Side-chain replacements in a minibinder against HigB

The target is the bacterial mRNA interferase HigB.

Target sequence: MRVIAKKTLQNFWEKFPNSKQQLLSWYQVFDKNNFDNSNAVKAVFGSADFIGNNKVIFNICGNHYRLIVKINYTTQIVYILFVGTHSEYDNLKNIKTL

Starting binder sequence: MSARARRIRRRLRRLFRRAERAFDRIADRVGDGFRRLMARAFGLADSDPEKSLDLFFALIMRAHDKATDEELRRFDDLYEQIEDAIDEYEEALQ

Computed backbone of the complex, before any changes:
Amino acid sequence: MRVIAKKTLQNFWEKFPNSKQQLLSWYQVFDKNNFDNSNAVKAVFGSADFIGNNKVIFNICGNHYRLIVKINYTTQIVYILFVGTHSEYDNLKNIKTL
Amino acid sequence: MSARARRIRRRLRRLFRRAERAFDRIADRVGDGFRRLMARAFGLADSDPEKSLDLFFALIMRAHDKATDEELRRFDDLYEQIEDAIDEYEEALQ
């Protein structure tokens, strides 16, 4: 799948270096694979939370960081909507409208 | 300014114009202030290309449910080419 924008992840792990290894691992899995549907993603990322409208929440470094994406399975494109600390995620008021 | 930096700046201008034309083809289909967001994004292309690119991403998100698969792939291709060209331009100015 194509991931947009990789720079969003790079900017984040420059601020939070302990997130880099798992964010890069997440990126490489999506960059090197195509996923046909949410079940295929769930098979690889068992703790992923599917919140409707093809939006998915991933836990990074256990509960320390949240990654929220939108997946288009037809075009095989992943859009990074949010990456932040668990605290920043808890303070999001408009997750449903991301 | 070096010849390399001038060449990259011309490429950036061409890429942003291509992107503007690509979004223009769907702007009436998207509606709801899309042309105002386009004006903000592409008005910054020369002065603040990084901010312009952030608004480009917002344009993609606003267009996502109205654009065809081919249009989305075109936007994503242009996004990445501009991102790479901005990085090259900044390197050429150092």

All structures and outcomes below are computed predictions, evaluated where the two proteins meet, and none is a measurement.

Design 1. In the presence of Asp76Leu, predicted binding to the target appears diminished. In the starting binder, Asp76 on helix 4 lies against target Ile4, Ile77 and Tyr79 and hydrogen-bonds to that tyrosine. Leucine suits the isoleucines but cannot accept a hydrogen bond, which may be why the variant has no reliable placement on the target. The starting sequence remains the running best.

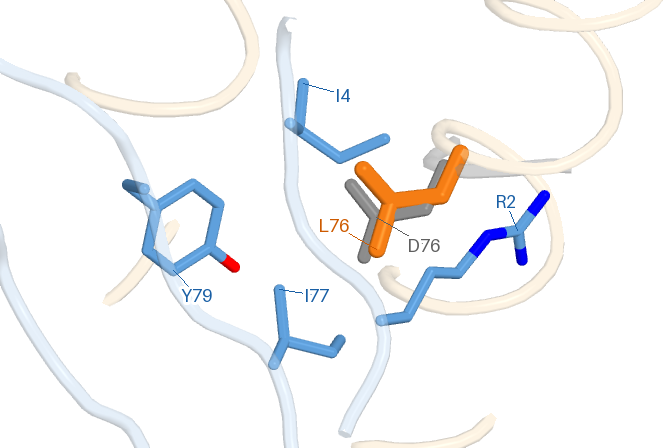
Asp76Leu, with the old side chain in gray, the new one in orange, and target Arg2, Ile4, Ile77 and Tyr79 in blue. The close-ups each come from a single predicted structure, whose polar contacts are dashed; only those that persist from model to model count as bonds in the text.

Design 2. The model says His64Asp greatly weakens the interface. Binder His64, on helix 3, rests against target Lys70, Asn72 and Tyr79 and hydrogen-bonds to Asn72. With aspartate, the binding mode becomes uncertain. The ring's packing is lost, and the new carboxylate may repel binder Asp76, which already engages the same target tyrosine.

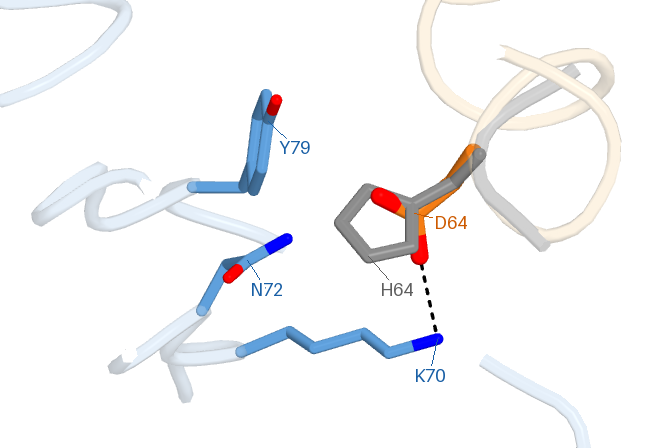
His64Asp beside target Lys70, Asn72 and Tyr79.

Design 3. After Phe57Met + Asp77Gln, the binder is expected to show a large loss in affinity relative to the running best. Binder Phe57 on helix 3 covers target Ile4 and Tyr79, while binder Asp77 on helix 4 forms a salt bridge with target Arg2. The variant gives up both an aromatic ring and a charge, and no dependable complex emerges. Either loss could be responsible.

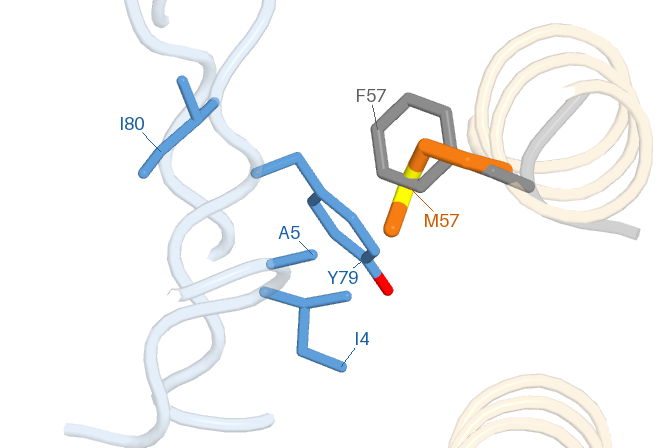
Phe57Met with target Ile4, Ala5, Tyr79 and Ile80.

Design 4. The computed binding verdict on Asp65Asn is much worse. Binder Asp65 on helix 3 only grazes target Lys70, yet the neutral amide leaves the binder without a well-defined position. Lost attraction to the lysine may contribute, but so slight a contact does not explain the size of the effect.

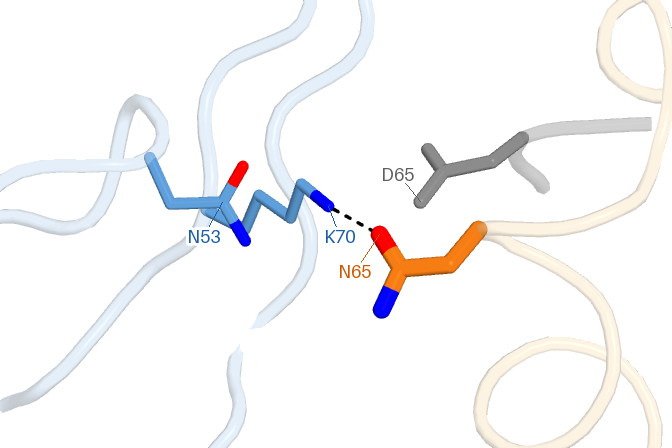
Asp65Asn near target Asn53 and Lys70.

Design 5. In the presence of Asp65Asn + Glu80Asp + Glu83Gln, modelled binding appears sharply diminished. On binder helix 4, Glu80 lies along target Arg2 and forms a salt bridge with it, while Glu83 brushes target Ala5 and Lys7. Shortening one acid and neutralizing the other could loosen the hold on these basic residues. The variant cannot be placed reliably, but Asp65Asn alone already has that effect, so the cost of the other two is unknown.

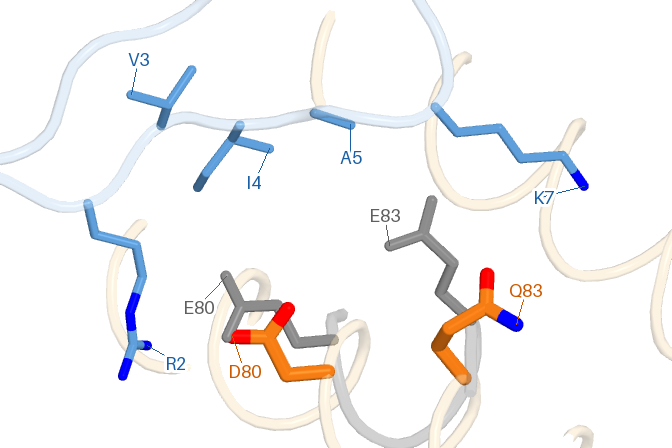
Glu80Asp + Glu83Gln with target Arg2, Val3, Ile4, Ala5 and Lys7.

Design 6. The model says Glu20Arg strengthens the interface. Position 20 is on binder helix 1, where neither side chain makes a lasting contact with the target. Elsewhere, binder Phe57 gains packing against target Leu81. The charge reversal may act indirectly, though the contacts do not show how. Glu20Arg is carried forward in the new running best.

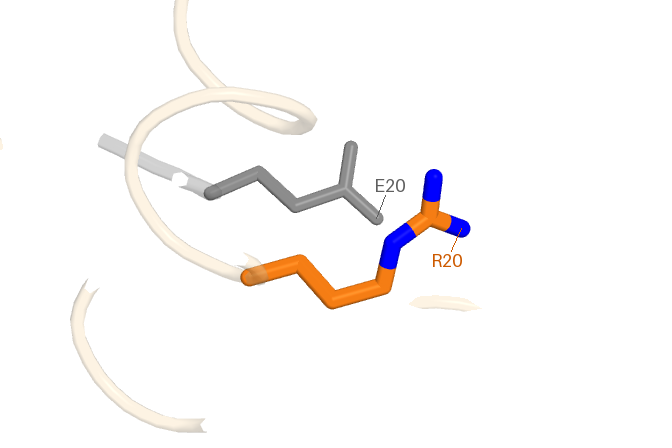
Glu20Arg, with no target residue close enough to be drawn.

Design 7. After Asp65Asn, the binder is predicted to lose much affinity relative to the running best. In this background, binder Asp65 sits at the fringe of target Asn53 and Lys70, and the amide again leaves the complex poorly defined. Glu20Arg therefore does not make this replacement tolerable, and the contacts still offer little explanation.

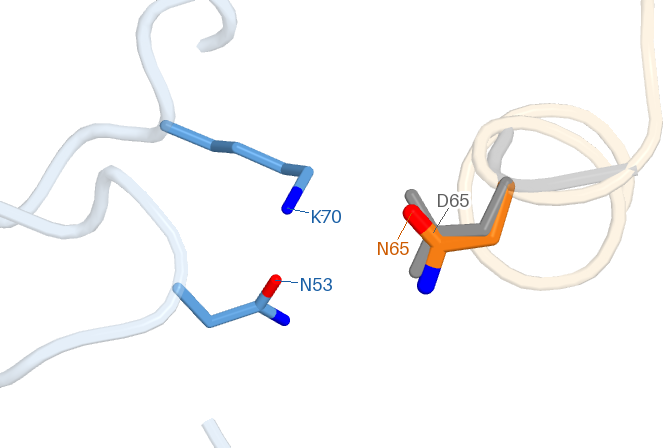
Asp65Asn laid onto the earlier design's pose, near target Asn53 and Lys70.

Design 8. With Ala58Glu in the binder, the verdict on predicted binding is an improvement. Position 58 follows Phe57 on binder helix 3, but neither alanine nor glutamate touches the target consistently, so the contacts leave the gain unexplained. The running best now carries Glu20Arg + Ala58Glu.

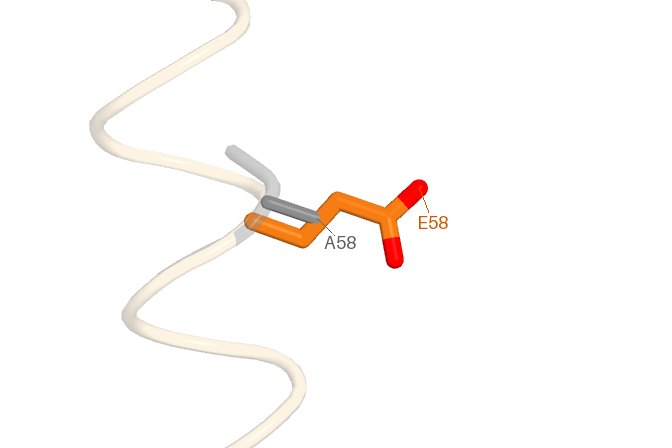
Ala58Glu, with no target residue near enough to show.

Design 9. In the presence of Asp28Gly + His64Asp, predicted binding appears greatly diminished. Binder Asp28 on helix 1 has no regular partner on the target, although glycine could destabilize the helix. His64Asp again removes the ring from target Lys70, Asn72 and Tyr79 while binder Asp76 is present. The binding mode is uncertain, as in design 2, so the glycine need not be the cause.

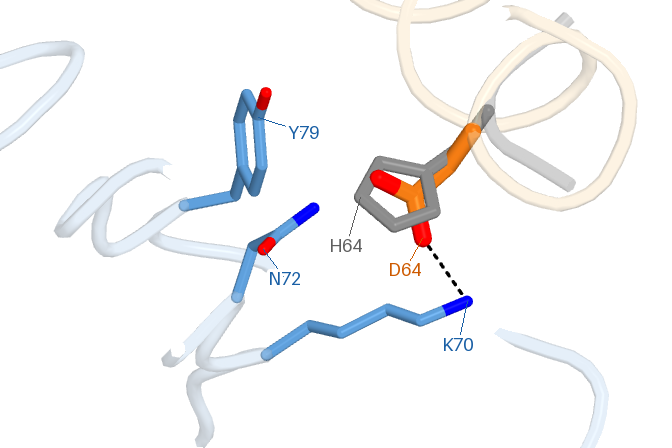
His64Asp with target Lys70, Asn72 and Tyr79.

Design 10. The model says Asp76Leu severely weakens the interface of the running best. Binder Asp76 still contacts target Ile4 and Ile77 and hydrogen-bonds to target Tyr79, and the leucine variant finds no convincing fit. As in design 1, the likely cost is a tyrosine hydroxyl deprived of its carboxylate partner.

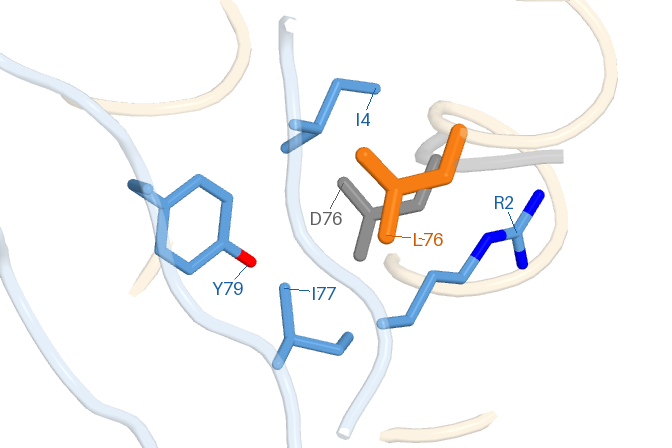
Asp76Leu among target Arg2, Ile4, Ile77 and Tyr79.

Design 11. After His64Asp + Asp76Leu + Gln81Glu, the binder is expected to show a gain in affinity over the running best. Binder Asp64 gives up the histidine's contact with target Lys70 but hydrogen-bonds to target Asn72, Thr75 and Tyr79. Binder Leu76 settles against target Arg2, Ile4 and Ile77. On helix 4, binder Leu72 gains contact with target Thr75 and Ile77 as binder Asp69 and Arg73 leave Thr75. Binder Phe57 also loses its contact with target Leu81.

The replacements at 64 and 76, each unfavorable alone, appear to complement each other: the carboxylate serving target Tyr79 moves to helix 3, freeing position 76 for a nonpolar side chain beside the isoleucines. Binder position 81 has no stable target contact before or after, although a contribution from it cannot be excluded. All three replacements enter the running best.

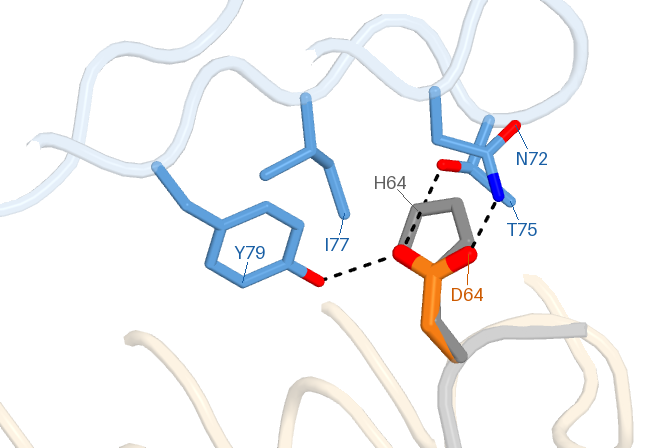
His64Asp, with the old binder laid onto the new pose, beside target Asn72, Thr75, Ile77 and Tyr79.

Design 12. The computed binding verdict on Arg73Lys + Leu76Phe + Asp87Gly is much worse. All three lie on binder helix 4. Either basic residue at 73 only skims target Arg2. Phe76 keeps contact with target Arg2 and Ile4 but loses Ile77, suggesting that the flat ring fits less well than branched leucine. Gly87 removes a salt bridge to target Lys7 and may loosen the helix. These effects cannot be separated.

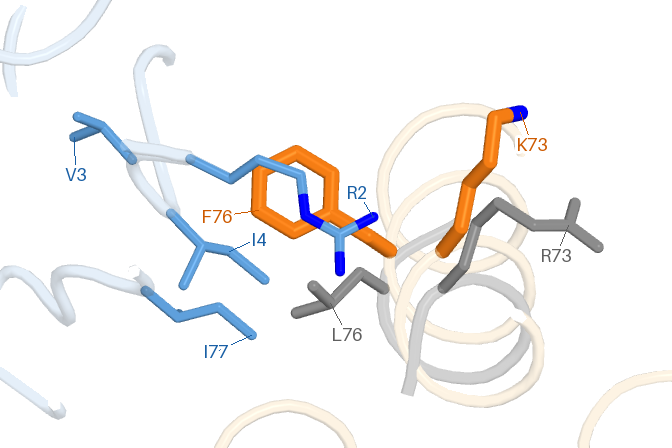
Arg73Lys + Leu76Phe with target Arg2, Val3, Ile4 and Ile77.

Design 13. In the presence of Phe57Ile + Asp64Phe, modelled binding appears strongly diminished. Phenylalanine at binder position 64 cannot reproduce the aspartate's hydrogen bonds to target Asn72, Thr75 and Tyr79, and isoleucine at 57 removes the ring that lies on target Ile4 and Tyr79. No trustworthy arrangement is found, and either replacement could account for that.

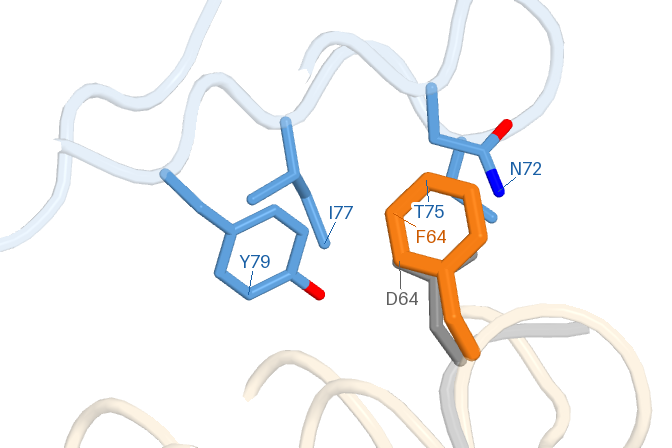
Asp64Phe laid onto the earlier design's pose, with target Asn72, Thr75, Ile77 and Tyr79.

Design 14. The model says Glu80Arg greatly weakens the interface. Binder Glu80 forms a salt bridge with target Arg2, whereas arginine puts a positive charge next to that same residue. Because this is the only replacement, the switch from attraction to repulsion is the likely cause.

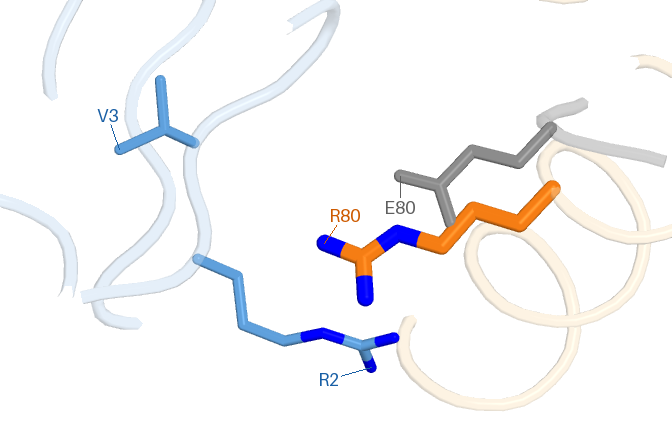
Glu80Arg beside target Arg2 and Val3.

Design 15. After Ala3Arg + Asp65Asn, the binder is predicted to gain affinity over the running best. Binder Asp65 has no persistent target contact in this background, whereas Asn65 hydrogen-bonds to target Asn72. Binder Asp64 loses its packing against Asn72 but keeps hydrogen bonds to it and to target Tyr79. Position 3, on binder helix 1, does not engage the target with either side chain. The rearrangement in design 11 may explain why a previously harmful amide now fits, but its effect is not isolated from that of Ala3Arg. Both are carried forward.

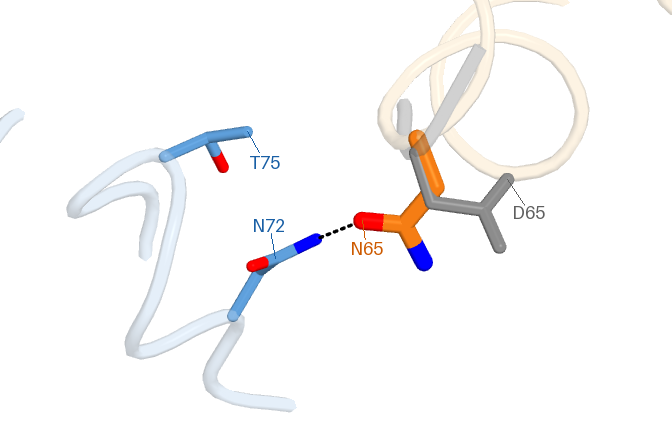
Asp65Asn with target Asn72 and Thr75.

Design 16. With Asp64Ser in the binder, the verdict on predicted binding is a large decline. Binder Asp64 hydrogen-bonds to target Asn72 and Tyr79 and rests against the tyrosine, while the serine variant has no clear binding mode. Serine can form hydrogen bonds, but it probably lacks the reach and charge that this site favors.

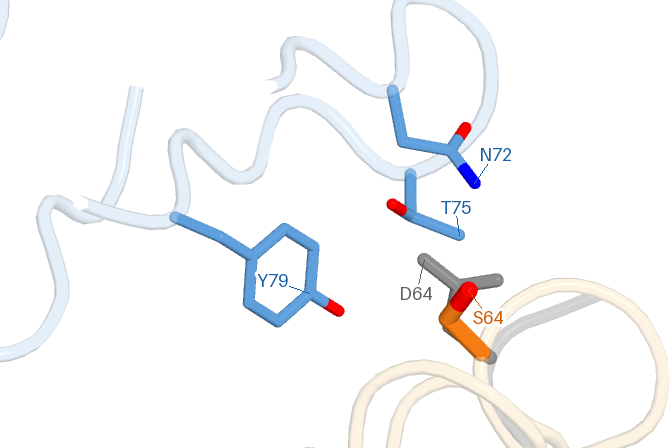
Asp64Ser with target Asn72, Thr75 and Tyr79.

The best design overall is design 15, which carries Ala3Arg + Glu20Arg + Ala58Glu + His64Asp + Asp65Asn + Asp76Leu + Gln81Glu. Its interface is modelled with confidence, and its predicted binding is far better than that of the starting binder.

Final binder sequence: MSRRARRIRRRLRRLFRRARRAFDRIADRVGDGFRRLMARAFGLADSDPEKSLDLFFELIMRADNKATDEELRRFLDLYEEIEDAIDEYEEALQ

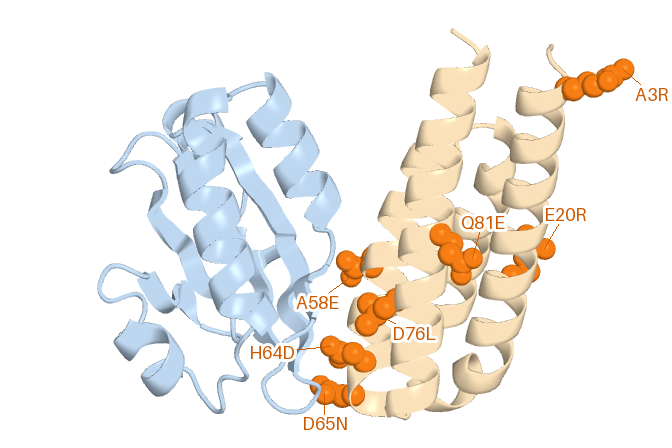
The whole final complex, with the target in pale blue, the binder in pale orange, and side chains that differ from the start as orange spheres.

The predictions favor a binder that lays nonpolar side chains from helices 3 and 4 across the strands of HigB. Binder Phe57, Ile60 and Met61 gather around target Tyr79, with Phe57 also reaching target Ile4 and Met61 reaching target Leu81. Binder Leu72 and Leu76 cover target Ile77, and the binder's own Tyr79 lies on target Ile4 and Ala5. Designs that remove the ring at 57 or introduce one at 76 fare poorly, although always in company with other replacements.

Beside this patch, the predictions favor a single carboxylate partner for target Tyr79. Binder Asp76 supplies it alongside His64, and Asp64 supplies it alongside Leu76 in the better designs. These positions are best changed together, since every design with aspartate at both or at neither is worse. Binder Asn65 offers an amide to target Asn72, but is favored only in a design that also has Asp64, Leu76 and Arg3.

Along helix 4, the favored designs keep acids opposite the target's basic residues: binder Asp77 and Glu80 for target Arg2, and binder Asp87 for target Lys7. The clearest things to avoid are a positive charge at binder position 80 and a short, neutral side chain at position 64 once Leu76 is in place.